Designing an antibody against an ArsR/SmtB transcription factor

The starting design is an antibody Fv modelled against an ArsR/SmtB family transcription factor from Actinomycetes. Every structure and binding outcome here is computed, not measured.

Target sequence: MDGDRSPTGFRLDASSLRVLAHPLRSRLLSALRTGGPATATDLASRLGTNTGATSYHLRKLESVGLVVDTEEGEGRRRLWRAST

Starting design: VH: QVQLQQSDAELVKPGASVKISCKASGYNVEIYNFHWVKQKPEQGLEWIGYIRLEDGYIKYNEKFKGKATLTADKSSSTAYMQLNSLTSEDSAVYFCKMGKISYWGQGTTLTVSS VL: DIVMTQSQKFMSTSLGNRVSVTCKASQNVDDRVAWFQQKPGQSPKTLIYSADMRMSGVPDRFTGSGSGTDFTLTINNVQSEDLAEYFCQQDWSYPLTFGGGTKLEIK

A model of the two together, with the target as the first chain:
Amino acid sequence: MDGDRSPTGFRLDASSLRVLAHPLRSRLLSALRTGGPATATDLASRLGTNTGATSYHLRKLESVGLVVDTEEGEGRRRLWRAST
Amino acid sequence: QVQLQQSDAELVKPGASVKISCKASGYNVEIYNFHWVKQKPEQGLEWIGYIRLEDGYIKYNEKFKGKATLTADKSSSTAYMQLNSLTSEDSAVYFCKMGKISYWGQGTTLTVSS
Amino acid sequence: DIVMTQSQKFMSTSLGNRVSVTCKASQNVDDRVAWFQQKPGQSPKTLIYSADMRMSGVPDRFTGSGSGTDFTLTINNVQSEDLAEYFCQQDWSYPLTFGGGTKLEIK
Repeated sequence: MDGDRSPTGFRLDASSLRVLAHPLRSRLLSALRTGGPATATDLASRLGTNTGATSYHLRKLESVGLVVDTEEGEGRRRLWRAST
Repeated sequence: QVQLQQSDAELVKPGASVKISCKASGYNVEIYNFHWVKQKPEQGLEWIGYIRLEDGYIKYNEKFKGKATLTADKSSSTAYMQLNSLTSEDSAVYFCKMGKISYWGQGTTLTVSS
Repeated sequence: DIVMTQSQKFMSTSLGNRVSVTCKASQNVDDRVAWFQQKPGQSPKTLIYSADMRMSGVPDRFTGSGSGTDFTLTINNVQSEDLAEYFCQQDWSYPLTFGGGTKLEIK
């Protein structure tokens, strides 16, 4: 670990670490970081879970700033992405 | 934490234009959309549109196309809304807000008076 | 456009009581509803997003509930500082739309 920070300055705090302790939430974040923006339905399919559970966990990740609702698309076609 | 600072109140004549600014400060402000909302006295809130600071993409409420023009300056993290051909119906408080769940500016009061 | 209806324009209550502010969407919006508080002369403050997610710093006596078309903001143990107008908003479909507001008065 070189101790480098992202140019955007994001840092993990206690609440972010608590949120990432859940296996599905860490997998969702990883999927968005590696695969780019996606819908909750697509992420649910990739991870073998349902859209409702996926949406819930995306909201938890959003609450600590780890993902962002892009506001692209409407309804269930709304795209999510990982924060930089 | 994120803070939004809007430009000062404006008193203008009908037919003029005005440009309201909204400057964001804080981490990661450029990843959010800047929304504009109109509130007339004793009335509800109307969404005008948003601009994405990252790439300049704009989404308008159809009711405000032609009335409002949204722009932004990424380097200063500042969004702008120009209102054209002003009438008394444009007199309102205008808010910027960042993101769908996020922070609100303090509001800019526009008075259009003959 | 999705119409968000807050059927009660005014509500009156006493300190310590429980009140519920309702909001009905003209079509399904899943959980894509936020609640805002606006005190006189101030900008709105976000209380709840995604129907039931409380913003950081908002007292836990504010709770949101509902999905689909029917949504409720519940204020338990009403305090004097809760004197405000409350608005719902959907972000399911564009244009984004707000309810007409509910003014809470405290006797």

Numbering runs sequentially along each chain, without antibody conventions. Antibody residues are labelled heavy-chain or light-chain; all others are the target's.

The antibody sits across a helix bearing R59 and E62, the loop from T70 to R78, and strand residues D69 and R81. Heavy-chain N33, H35 and Y50 hydrogen-bond to E71, while light-chain W92, S93 and Y94 line the loop farther along. Salt bridges surround them. Each variant is compared with the working design, the best so far.

How do heavy-chain I31L and light-chain Y94L affect the bound state?

Prediction: It is greatly destabilised. Heavy-chain I31 lay against R81, and light-chain Y94 hydrogen-bonded to the E71 backbone and rested on E74. Leucine lacks tyrosine's ring and hydroxyl, but the variant cannot be placed reliably, leaving the cause uncertain.

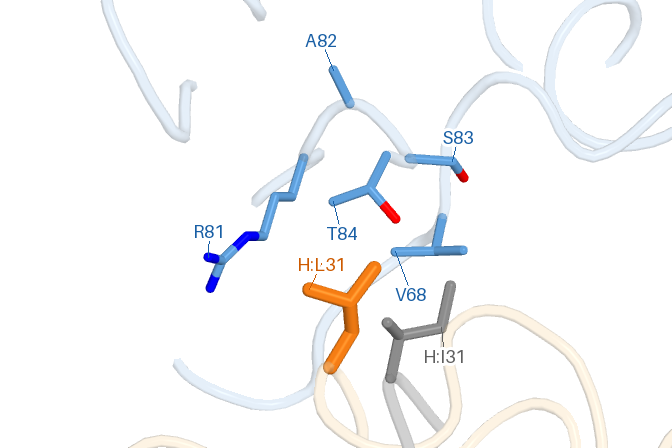
Heavy-chain I31L near V68, R81 and S83, with the old side chain gray, the new orange and target residues blue. Throughout, dashed lines are the polar contacts of just the one model drawn; the discussion ignores those that don't recur across predictions.

Do light-chain D52Y and M53Q make the antibody less effective at binding?

Prediction: Yes, far less effective. The aspartate paired with R59, and the methionine lay along R59 and K60. No dependable pose emerges. Losing either the charge or the nonpolar contact could be responsible.

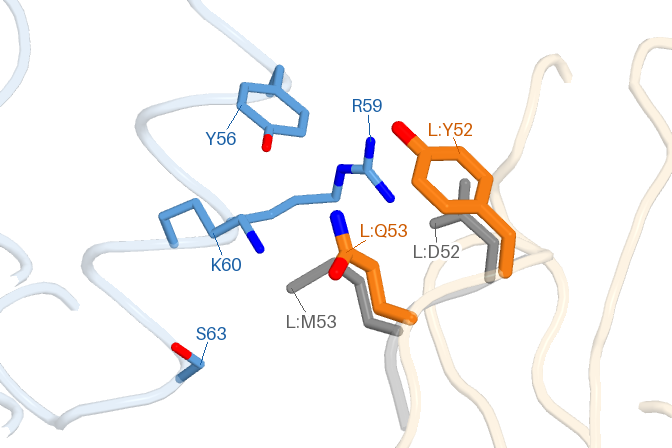
Light-chain D52Y and M53Q, overlaid on the earlier pose, near R59 and K60.

What effect is expected from heavy-chain Y50W with light-chain R32Y?

Prediction: Enhanced binding. The tryptophan rests on E71, giving up tyrosine's hydrogen bond to its backbone. Light-chain R32 paired with D69 but crowded the positive R78; tyrosine keeps the R78 contact without the charge. Relieved repulsion may help, though neither mutation is tested alone. Both carry forward.

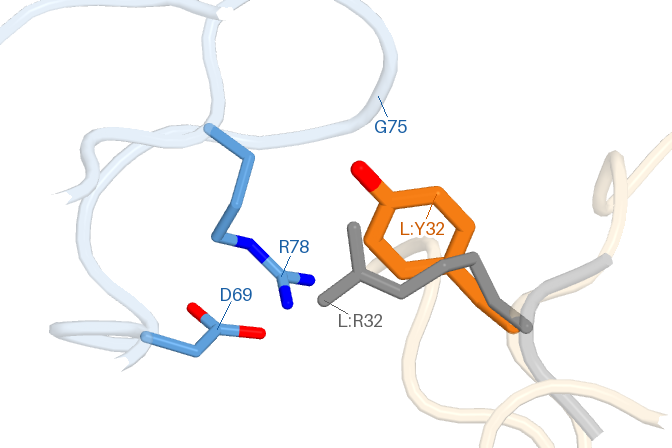
Light-chain R32Y beside D69 and R78.

Would light-chain Y49F and Y94S tighten or loosen the grip?

Prediction: Neither, likely. Phenylalanine settles against S63, which light-chain Y49 only grazed. Serine loses the hydrogen bond to the E71 backbone and most contact with E74. Either these changes matter little or they offset each other. Neither is kept.

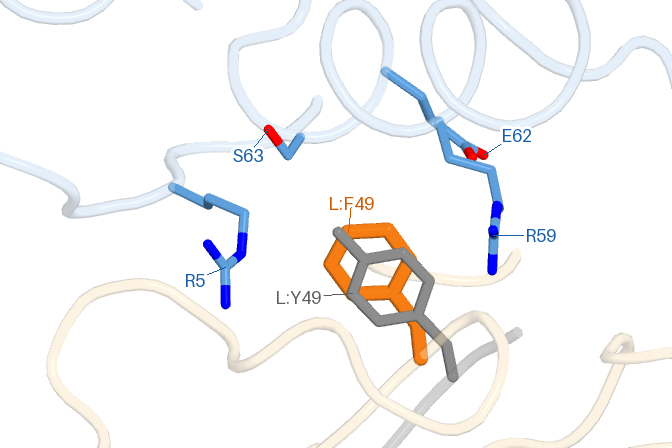
Light-chain Y49F near R59, E62 and S63.

Do heavy-chain W50R and K100H strengthen or weaken binding?

Prediction: It stays about the same, so the working design stands. Arginine scarcely reaches E71, where tryptophan rested. Histidine exchanges lysine's salt bridge with D69, and its proximity to R78, for packing against E62, D69 and E71. Lost attraction and relieved repulsion may balance.

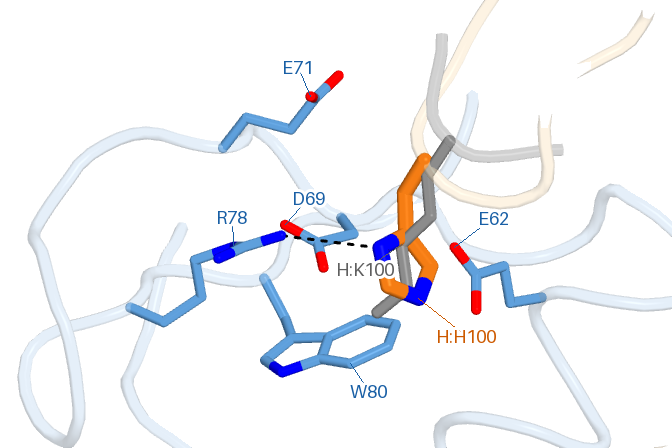
Heavy-chain K100H among E62, D69, E71 and R78.

What do heavy-chain K100S and light-chain S50Q do to the bound state?

Prediction: It is essentially unaltered, and neither is kept. The new serine hydrogen-bonds to R59 and D69 and touches E71, again suggesting that lysine's charge is dispensable. The glutamine loses the contacts light-chain S50 made with R59 and merely brushes S55.

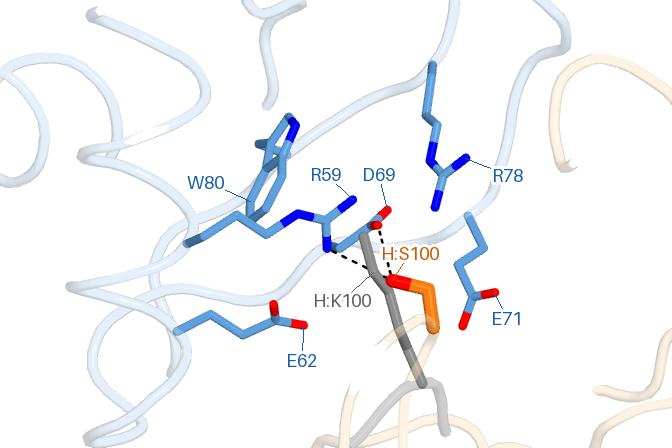
Heavy-chain K100S among R59, D69 and E71.

Is binding less effective with heavy-chain Y27E and light-chain D31G?

Prediction: No, about equally effective. Neither residue at heavy-chain 27 touches the target consistently. Glycine removes the salt bridge from light-chain D31 to R59, which apparently contributes little. The working design stays.

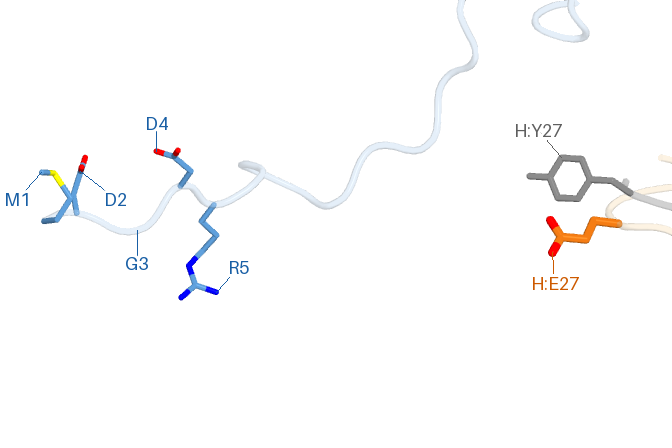
Heavy-chain Y27E with the target's N-terminal residues, M1 to R5.

What should we expect from heavy-chain N33Y with light-chain D52L?

Prediction: Greatly diminished binding. The asparagine hydrogen-bonded to E71 and the T70 backbone, and the aspartate paired with R59. The variant has no trustworthy pose. A bulky ring may not fit the asparagine's place, but this is also the second collapse involving light-chain D52.

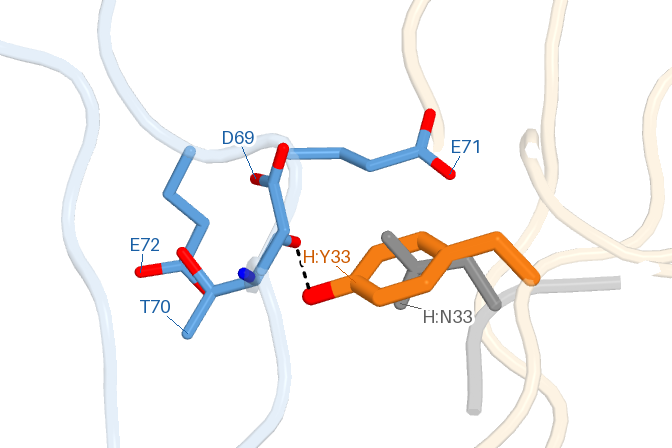
Heavy-chain N33Y beside T70 and E71.

Would heavy-chain W50Y and light-chain L96Y tighten the grip or loosen it?

Prediction: Tighten it. The restored heavy-chain tyrosine packs against E71 and regains the hydrogen bond to its backbone. Light-chain Y96 adds a hydrogen bond to E71 where leucine made no lasting contact, and heavy-chain R52 gains one to the T70 backbone. Hydroxyl donors plausibly suit this acidic spot. Both mutations carry forward.

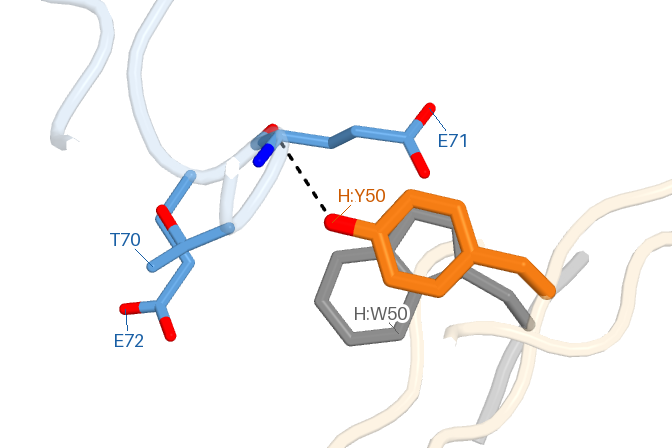
Heavy-chain W50Y beside T70, E71 and E72.

Do heavy-chain Y50R and R52K make binding stronger or weaker?

Prediction: Weaker. The new arginine keeps the hydrogen bond to the E71 backbone but loses the ring's packing. Lysine still pairs with E72, yet releases T70 and approaches the positive R81. Heavy-chain N33 also loses its hydrogen bonds, so the cost may lie in the disrupted network.

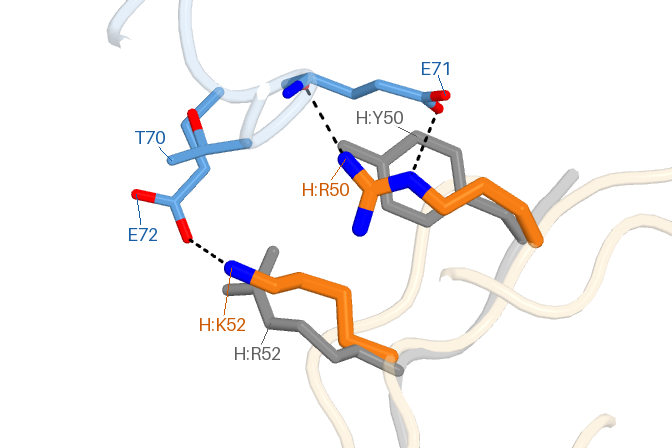
Heavy-chain Y50R and R52K beside T70, E71 and E72.

How does the bound state respond to heavy-chain E54T and light-chain D30Y?

Prediction: It is destabilised. The glutamate paired with R81 and the aspartate with R76; threonine makes no consistent contact, and tyrosine only skims R76. Hydrogen bonds from heavy-chain R52 and light-chain Y96 also disappear. At least one of these acids probably helps seat the antibody.

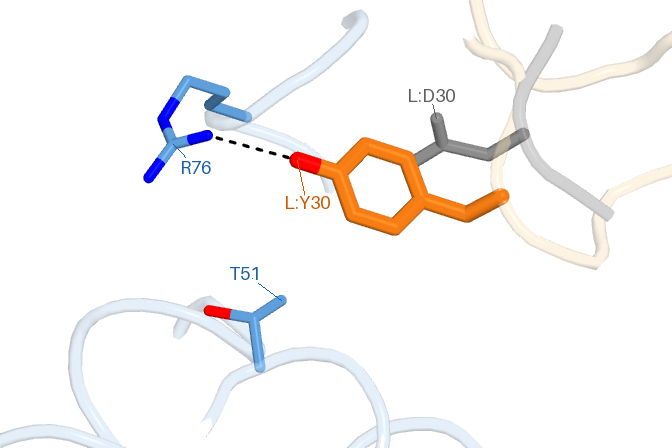
Light-chain D30Y near T51 and R76.

Do heavy-chain I31L and I101E render binding less effective?

Prediction: No, it is about as effective, and neither is kept. Leucine touches S83 where isoleucine now rests on V68. Glutamate largely loses contact with E62, which shares its charge. Heavy-chain I31L seems tolerable here, so it may not explain the first variant's collapse.

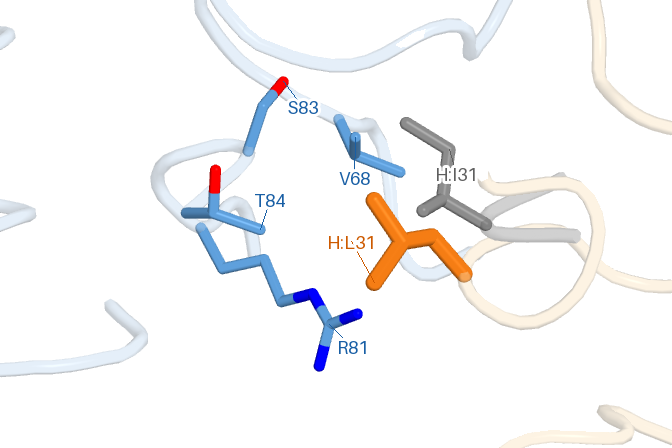
Heavy-chain I31L near V68 and S83.

What is the expected effect of heavy-chain Y27V and light-chain Y94G?

Prediction: Essentially none, so the working design stays. Valine loses a contact heavy-chain Y27 now makes with R11. Glycine retains only the backbone hydrogen bond to E74. Light-chain Y96 releases E71, while heavy-chain K59 gains a possibly compensating salt bridge with E74. With serine and glycine both tolerated at light-chain 94, losing the ring alone cannot explain the first variant.

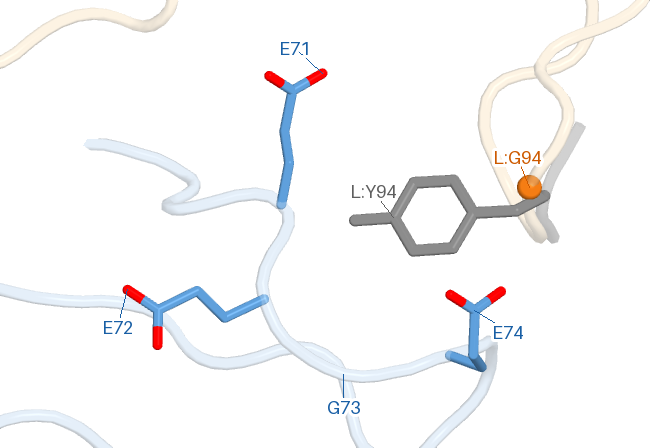
Light-chain Y94G along the loop from E71 to E74.

Would the grip tighten or loosen with heavy-chain K100I and light-chain M55Q?

Prediction: It tightens, and both carry forward. Isoleucine packs against E71, abandoning lysine's salt bridge with D69 and its repulsion with R78. Heavy-chain N33 and I101 and light-chain M53 gain packing too. Light-chain 55 has no regular target contact before or after, though it could act indirectly. Histidine and serine also touched E71 without an overall gain, so isoleucine's nonpolar shape may matter.

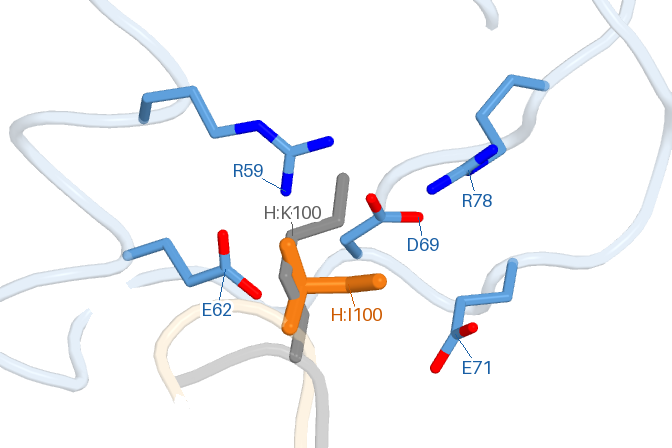
Heavy-chain K100I among D69, E71 and R78.

Is binding strengthened or weakened by heavy-chain R52I and light-chain Y96D?

Prediction: Greatly weakened, with no convincing pose. The arginine held E72 and the T70 backbone, and the tyrosine hydrogen-bonded to E71. Isoleucine's side chain can make neither of arginine's bonds, and aspartate would bring negative charge toward E71. Either could be damaging.

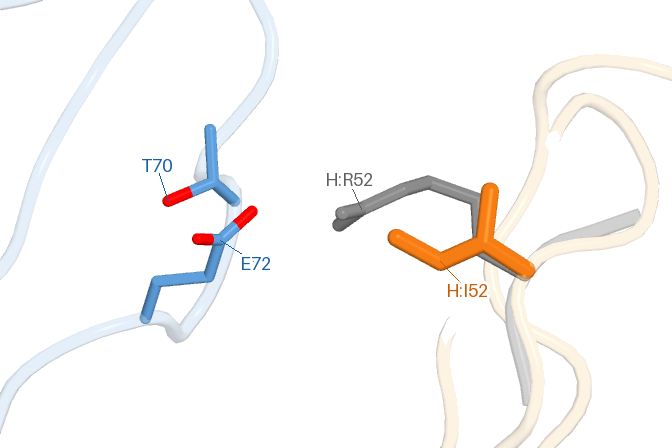
Heavy-chain R52I, overlaid on the earlier pose, near T70 and E72.

The best design overall carries heavy-chain K100I and light-chain R32Y, M55Q and L96Y, with heavy-chain 50 back at tyrosine. It has a confidently modelled interface and is predicted to bind far better than the start.

Final design: VH: QVQLQQSDAELVKPGASVKISCKASGYNVEIYNFHWVKQKPEQGLEWIGYIRLEDGYIKYNEKFKGKATLTADKSSSTAYMQLNSLTSEDSAVYFCKMGIISYWGQGTTLTVSS VL: DIVMTQSQKFMSTSLGNRVSVTCKASQNVDDYVAWFQQKPGQSPKTLIYSADMRQSGVPDRFTGSGSGTDFTLTINNVQSEDLAEYFCQQDWSYPYTFGGGTKLEIK

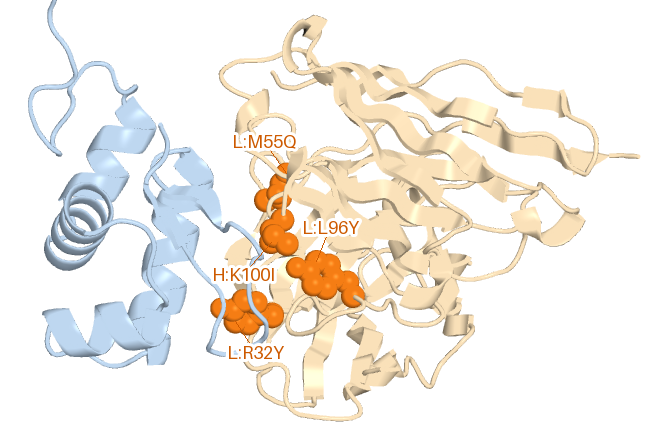
The final complex, with the target pale blue, the antibody pale orange and changed side chains as orange spheres.

What does this target want? The predictions favor surrounding E71 with hydrogen-bond donors: heavy-chain N33, H35 and Y50 and light-chain Y96, with the nonpolar heavy-chain I100 alongside. They favor arginine at heavy-chain 52 for T70 and E72, and an uncharged ring at light-chain 32 against R78. Light-chain 92 to 94 follow E74 and G75 partly through backbone bonds, leaving some freedom of side chain at light-chain 94.

They also favor keeping light-chain M53 against the helix and the acids at heavy-chain 54, which pairs with R81, and light-chain 30 and 52, although those last two show no steady salt bridge in the final model. Avoid positive charge beside R78, negative charge facing E71 and a bulky ring at heavy-chain 33. Because mutations came in pairs, each single-position preference remains an inference.